The target was enterobactin synthase component D from Vibrio: MNDIFLHSAMQIELGGYTLHLRPFDVARYSPQQPLPYSLTQPDDLLSAVTKRQAEFMAGRVAACDALQAAGVTPQMLSVGKHRAPQWPEGVVGSISHNENLALAVAQYVDNGTLLLGADVESWIDAHSLSLIQTAIADPQEAAILDSLSLSTTQRITTLFSAKESLFKALYPRVRRYLDFQDSRLIFWNEPASYLLLQLTHTAKKYIGDGRIFRVDYQWNEEAVVTLAQLSLAA

The starting design was an 86-residue minibinder: MSEEERRTIREAERITRDLLRQIQELGITSNRDAVLLFRIFLREIVERMTQEQMREVLVKVFDELGLRGVEGLINEILDDLYEYPI

The two are predicted to dock like this:
Amino acid sequence: MNDIFLHSAMQIELGGYTLHLRPFDVARYSPQQPLPYSLTQPDDLLSAVTKRQAEFMAGRVAACDALQAAGVTPQMLSVGKHRAPQWPEGVVGSISHNENLALAVAQYVDNGTLLLGADVESWIDAHSLSLIQTAIADPQEAAILDSLSLSTTQRITTLFSAKESLFKALYPRVRRYLDFQDSRLIFWNEPASYLLLQLTHTAKKYIGDGRIFRVDYQWNEEAVVTLAQLSLAA
Amino acid sequence: MSEEERRTIREAERITRDLLRQIQELGITSNRDAVLLFRIFLREIVERMTQEQMREVLVKVFDELGLRGVEGLINEILDDLYEYPI
């Protein structure tokens, strides 16, 4: 029976990491309802539309699931500059949601550098695909996309999500919004369900020379989930 | 208001106008996809404008194009651009 806001925790494996999922129903959301981990809605969230309130809280519950699995005390993550979640010291993580699914990943890192970003995107409608492709991909990327056996919806929604995952992974280093042309699709492995994004000249000054991110993805009936990662040895 | 702010507002208006015309020409009716498109095209400029300034831009341009009954869509666009993390 689907008369509740927040459904049971689920997990998927992607790119060698466990993503923690919480399906939810906006129509059943109430700011005063009890939530897992005794989470309560921040006062300043009441100014957002109910849909945004529900998505935020579902995401924070998923983040607690991820923290607990990483061996870190579950806690309400505050919002930092540029709306980034503030993870506990030593933790690298990411949160995402669409209309009915929230997800999070978290990893405790002793030393070295790990960048992680996760994203979920509902399939883009057919009428929107050409405009979105033009906005997120240059002609060289378009040639790669044209070589794929995937549908246009699969290509564009997955690439969009992959670039959003990359932006989230980079944010702790860059601390500003990146444009979709700050990375370039250079390779797509259809059988293994991953793609490679390379930082362009405008972005590489933050991370170093021409860094390449692996982005793994999974599809379901309604959406794509992506995970961007980069691990830098000491 | 500074000249830099006026220039930024005019740029946001231009982007909004061009985007709405393309949304109409392409027959895009999904509010979710419209919100996504505004995120893509306005992402960079959001750092240089307040939410109130952006609301004024959106209201002005939607009205210029004769679009009615759009307060809900405008609110969704602003919430996506300004409120809580990606």

Binder helix 2 lay across a hydrophobic patch formed by target I124, L131, I132, F160 and F180, with its arginines reaching target E99, E121 and E164. Helix 1 leaned on target L131, while the binder's C-terminal end sat beside target R52 and R83. All structures and binding effects described here were predicted by computation, and none was measured experimentally. Each step made one change to the parent, the best design up to that point.

## Step 1: I40V

Binder I40, in helix 2, rested against target I132, F160 and F180. Shortening it to valine was computed to be neutral, so the parent stayed. Valine kept both phenylalanine contacts and traded target I132 for A135, suggesting some latitude in how this patch is filled.

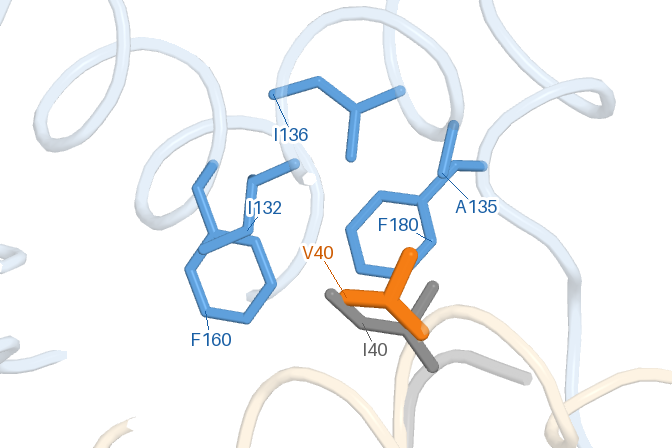
I40V beside target I132, A135, F160 and F180, with the old side chain gray, the new one orange and target residues blue. Dashes in these pictures mark polar contacts in a single prediction; the text counts only contacts that most of the models share.

## Step 2: R32F

In helix 2, binder R32 formed salt bridges with target E99 and E121 and hydrogen bonds to the backbone of S122 and W123. Phenylalanine was computed to be strongly unfavorable and was dropped. No reliable binding pose emerged, plausibly because an uncharged hydrocarbon ring could replace none of those polar interactions.

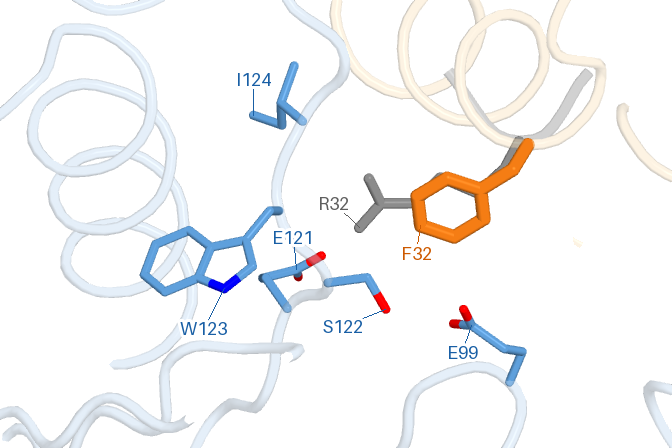
R32F near target E99, E121, S122 and W123.

## Step 3: L36W

One helical turn along, binder L36 touched target I124 and F160. The computed effect of tryptophan was highly unfavorable, and leucine remained. The complex could not be modelled with confidence; the double ring was probably too bulky for the space.

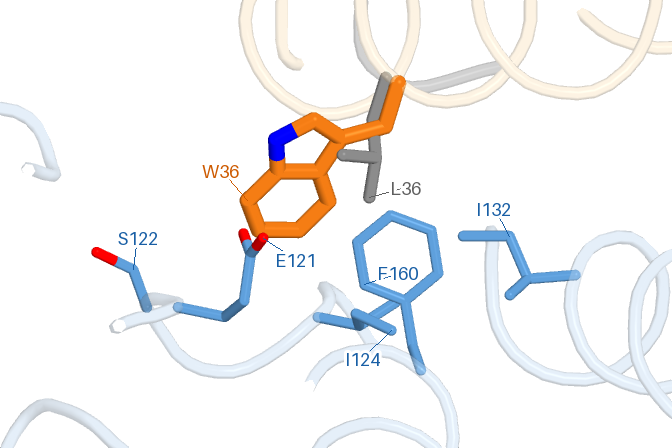
L36W with target I124, I132 and F160.

## Step 4: Y84R

Binder Y84, in the C-terminal loop, contacted target L45, R52, F56 and V79 and hydrogen-bonded to D44 and, through its own backbone, R83. Arginine was computed to be favorable, and this variant became the parent.

R84 gave up those contacts and sat near the like charge of target K168, so its own interactions did not explain the gain. The benefit may have arisen elsewhere: binder D79 formed a salt bridge with target R52, and binder D33 and E47 reached target I124 and R176, respectively.

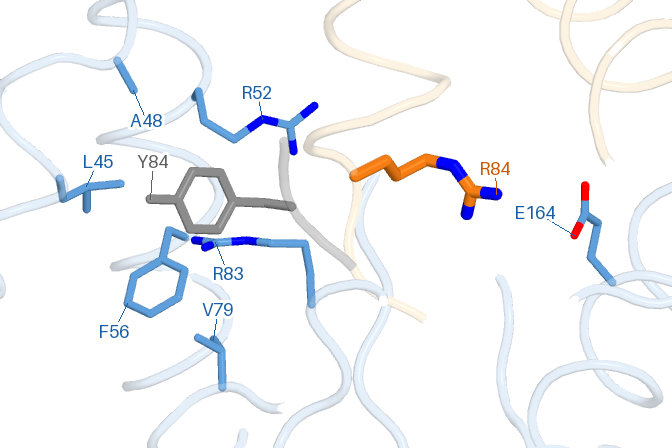
Y84R among target L45, R52, F56, V79 and R83.

## Step 5: I28L

From the loop before helix 2, binder I28 nestled against target H127 and S128. Its isomer leucine was computed to be unfavorable and was not kept. It only grazed target S128, suggesting that where the side chain branched mattered for the fit.

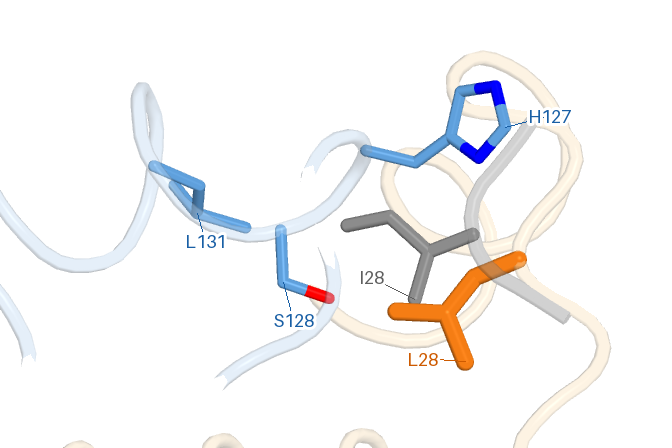
I28L beside target H127, S128 and L131.

## Step 6: S30E

In the same loop, binder S30 lightly brushed target D125. A change to glutamate was computed to be very unfavorable, leaving the parent in place. E30 found no stable partner, and the salt bridge between binder R32 and target E121 disappeared. An added negative charge near target D125 may have disturbed the fit along this acidic edge.

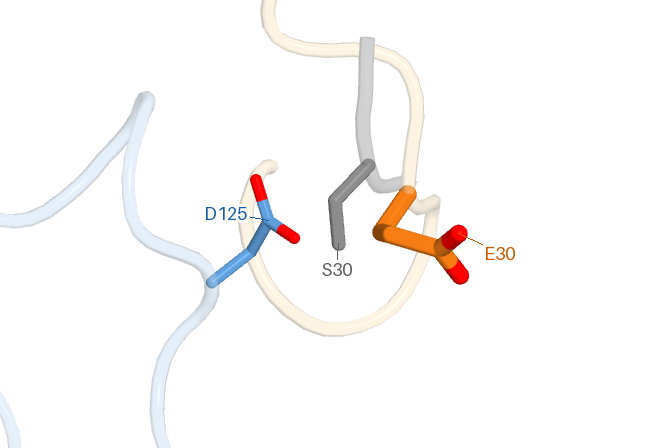
S30E next to target D125.

## Step 7: E83M

Binder E83, in helix 4, lay against target R52. Methionine made essentially no computed difference and was not carried forward. It rested on target R83 and made a backbone hydrogen bond to it, while binder R84 paired with target D119. The new arrangement was apparently worth about as much as the old.

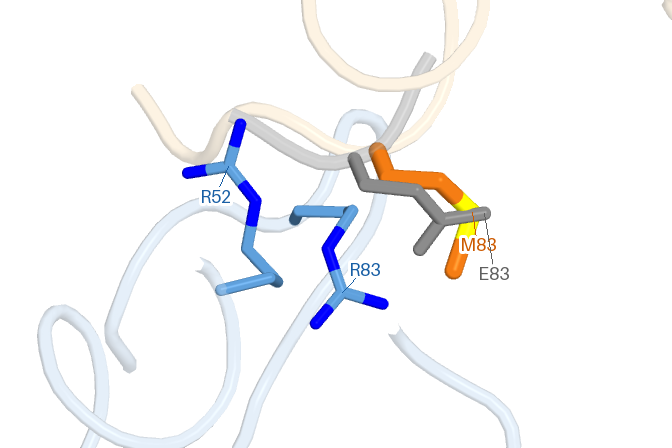
E83M with target R52 and R83.

## Step 8: R32Y

In this parent, binder R32 paired with target E121 and bonded to the backbone of S122 and W123. Tyrosine was computed to be unfavorable, so arginine stayed. Y32 touched target E99 and S122 and hydrogen-bonded to E121 and the S122 backbone. Its hydroxyl may explain why it cost less than phenylalanine had, though neither ring offered a positive charge.

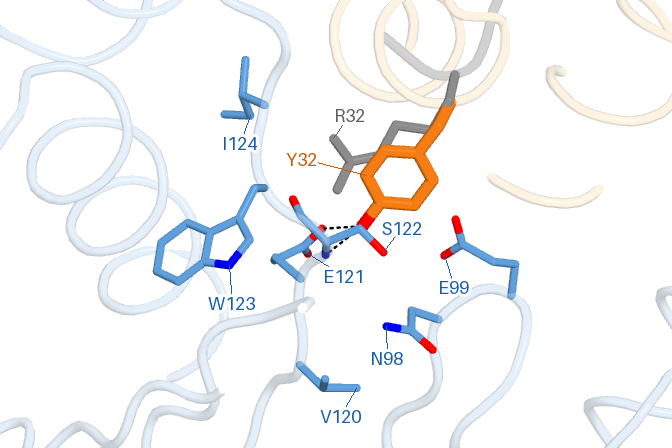
R32Y among target E99, E121, S122 and W123.

## Step 9: R39A

Binder R39, midway along helix 2, formed salt bridges with target E121 and E164. Trimming it to alanine had an unfavorable computed effect, and the change was discarded. A39 made no lasting target contact. Binder F41 and R43 picked up interactions, but these apparently could not repay the lost charge pairing.

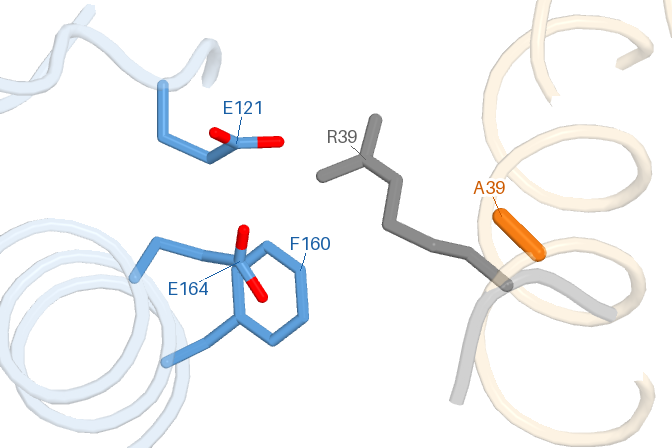
R39A near target E121, F160 and E164.

## Step 10: L36M

Binder L36, still against target I124 and F160, was changed to methionine. The result was computed to be neutral, and the parent was retained. M36 held both contacts and added target I132. A flexible chain of roughly leucine's size seemed to fit where rigid, bulky tryptophan had not.

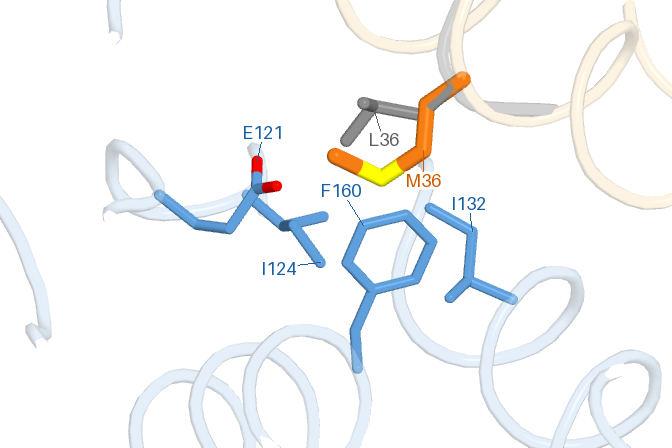
L36M beside target I124, I132 and F160.

## Step 11: E44L

Binder E44, in helix 2, had no consistent contact with the target. Replacing it with leucine was computed to be favorable, giving a new parent, E44L/Y84R.

L44 settled against target Y177 and D179, while binder F41 and R43 gained contacts with target L131 and F180, respectively. Leucine probably helped by offering the tyrosine a nonpolar surface and removing a negative charge near the aspartate. The gain came even though binder R32 lost its bonds to target E121 and S122.

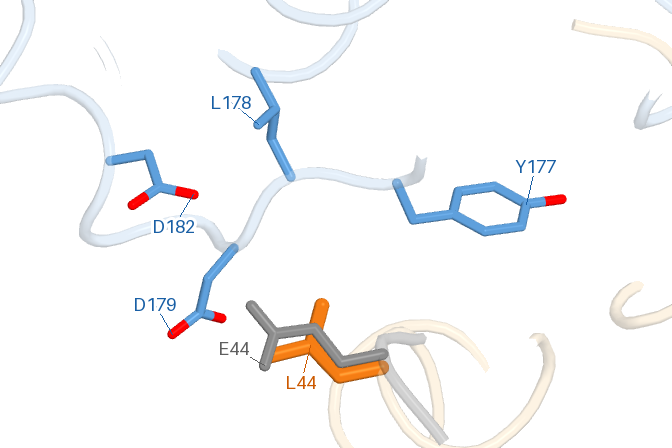
E44L alongside target Y177, L178 and D179.

## Step 12: I86E

The binder's terminal residue, I86, was tucked among target H82, A84, F167, Y171 and Y177. Glutamate there was computed to be strongly unfavorable and was rejected. E86 only skimmed target R83, P85, I95 and K168, and binder L44 lost touch with target Y177. The largely aromatic pocket was likely a poor home for a carboxylate, which is costly to remove from water.

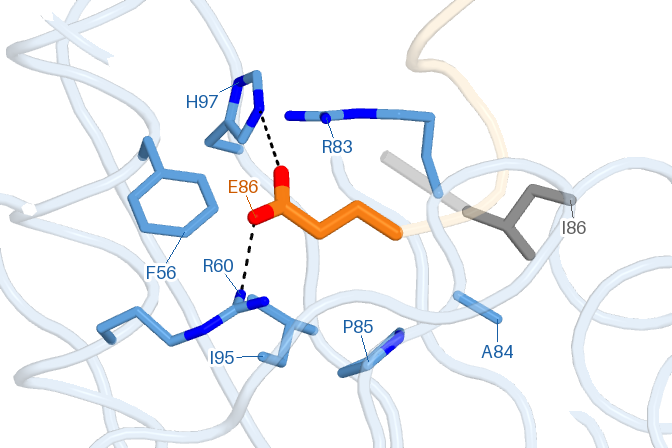
I86E near target R83, A84, P85 and I95.

## Step 13: R84I

Binder R84 now lay against target R52, despite their like charges, and hydrogen-bonded to the backbone of target H97. The computed outcome for isoleucine was unfavorable, so arginine was kept. I84 made only glancing contact with target L45, R52 and R83, and binder D79 lost its salt bridge to target R52. That bridge was also absent with tyrosine at position 84, hinting that arginine helped position the binder's tail.

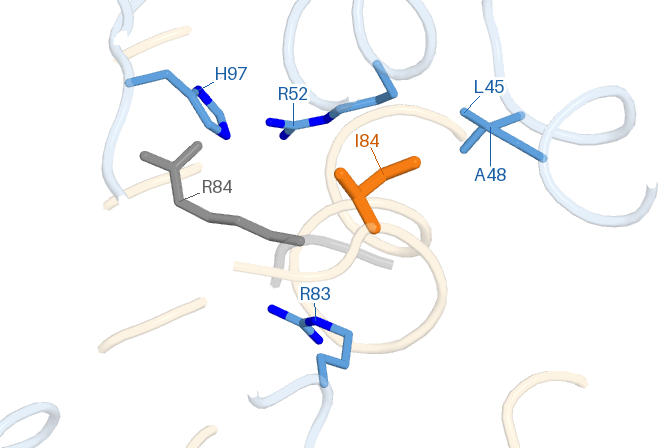
R84I with target L45, R52, R83 and H97.

## Step 14: D33S

Early in helix 2, binder D33 hydrogen-bonded to target S128 and the backbone of D125, close to the latter's negative side chain. Serine was computed to be favorable and joined E44L/Y84R in the parent.

S33 scarcely reached either residue, but binder R32, L36 and R43 gained contacts with target E99, I132 and the L178 backbone, respectively. Relief of charge repulsion probably outweighed the lost hydrogen bonds.

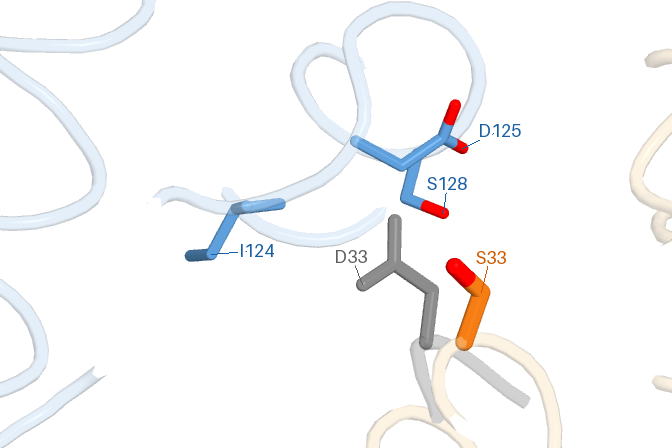
D33S beside target I124, D125 and S128.

## Step 15: L26M

Binder L26, in helix 1, leaned on target L131. Methionine was computed to be neutral and was not adopted. It preserved that contact, suggesting that either hydrophobic side chain could serve.

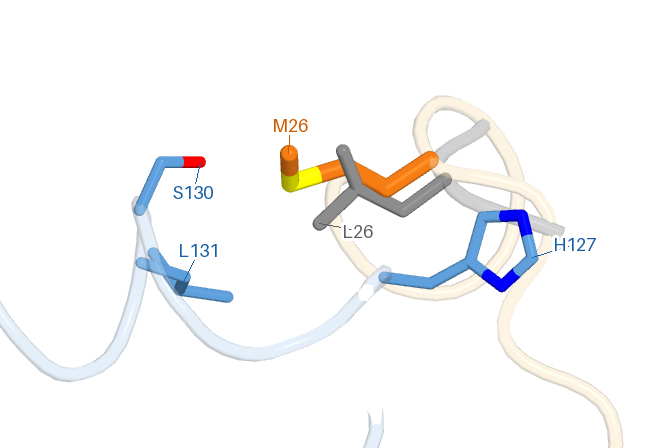
L26M near target H127, S130 and L131.

## What the predictions favor

The best design carried D33S/E44L/Y84R and was computed to be far more favorable than the start, with a confidently predicted interface.

Its sequence was: MSEEERRTIREAERITRDLLRQIQELGITSNRSAVLLFRIFLRLIVERMTQEQMREVLVKVFDELGLRGVEGLINEILDDLYERPI

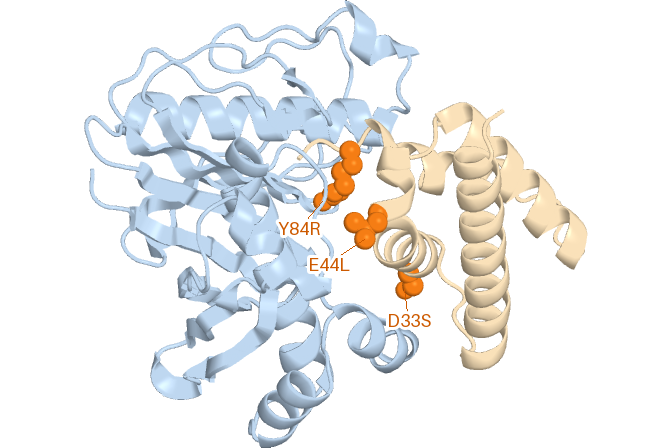
The final complex, with the target pale blue, the binder pale orange and the D33S/E44L/Y84R side chains as orange spheres.

Against this target, the predictions favor medium-sized hydrophobic side chains along binder helix 2: leucine or methionine at 36 and isoleucine or valine at 40 over target F160, and leucine at 44 against target Y177. At the flanks, they favor isoleucine at binder 28 and 86, the latter filling an aromatic pocket. Binder positions 26 and 83 tolerate methionine without predicted gain.

Around this core, the predictions favor arginine at binder 32 and 39, near the target's glutamates, although R39 showed no steady contact in the final model. Binder R43 also paired with target E164 but was never varied. Arginine is preferred at binder 84, perhaps for its effect on the tail, and small, neutral serine at 30 and 33.

The features to avoid, by these predictions, are negative charge near target D125 or D179, an acidic side chain at binder 86, an aromatic ring in place of binder R32, and tryptophan's bulk at binder 36.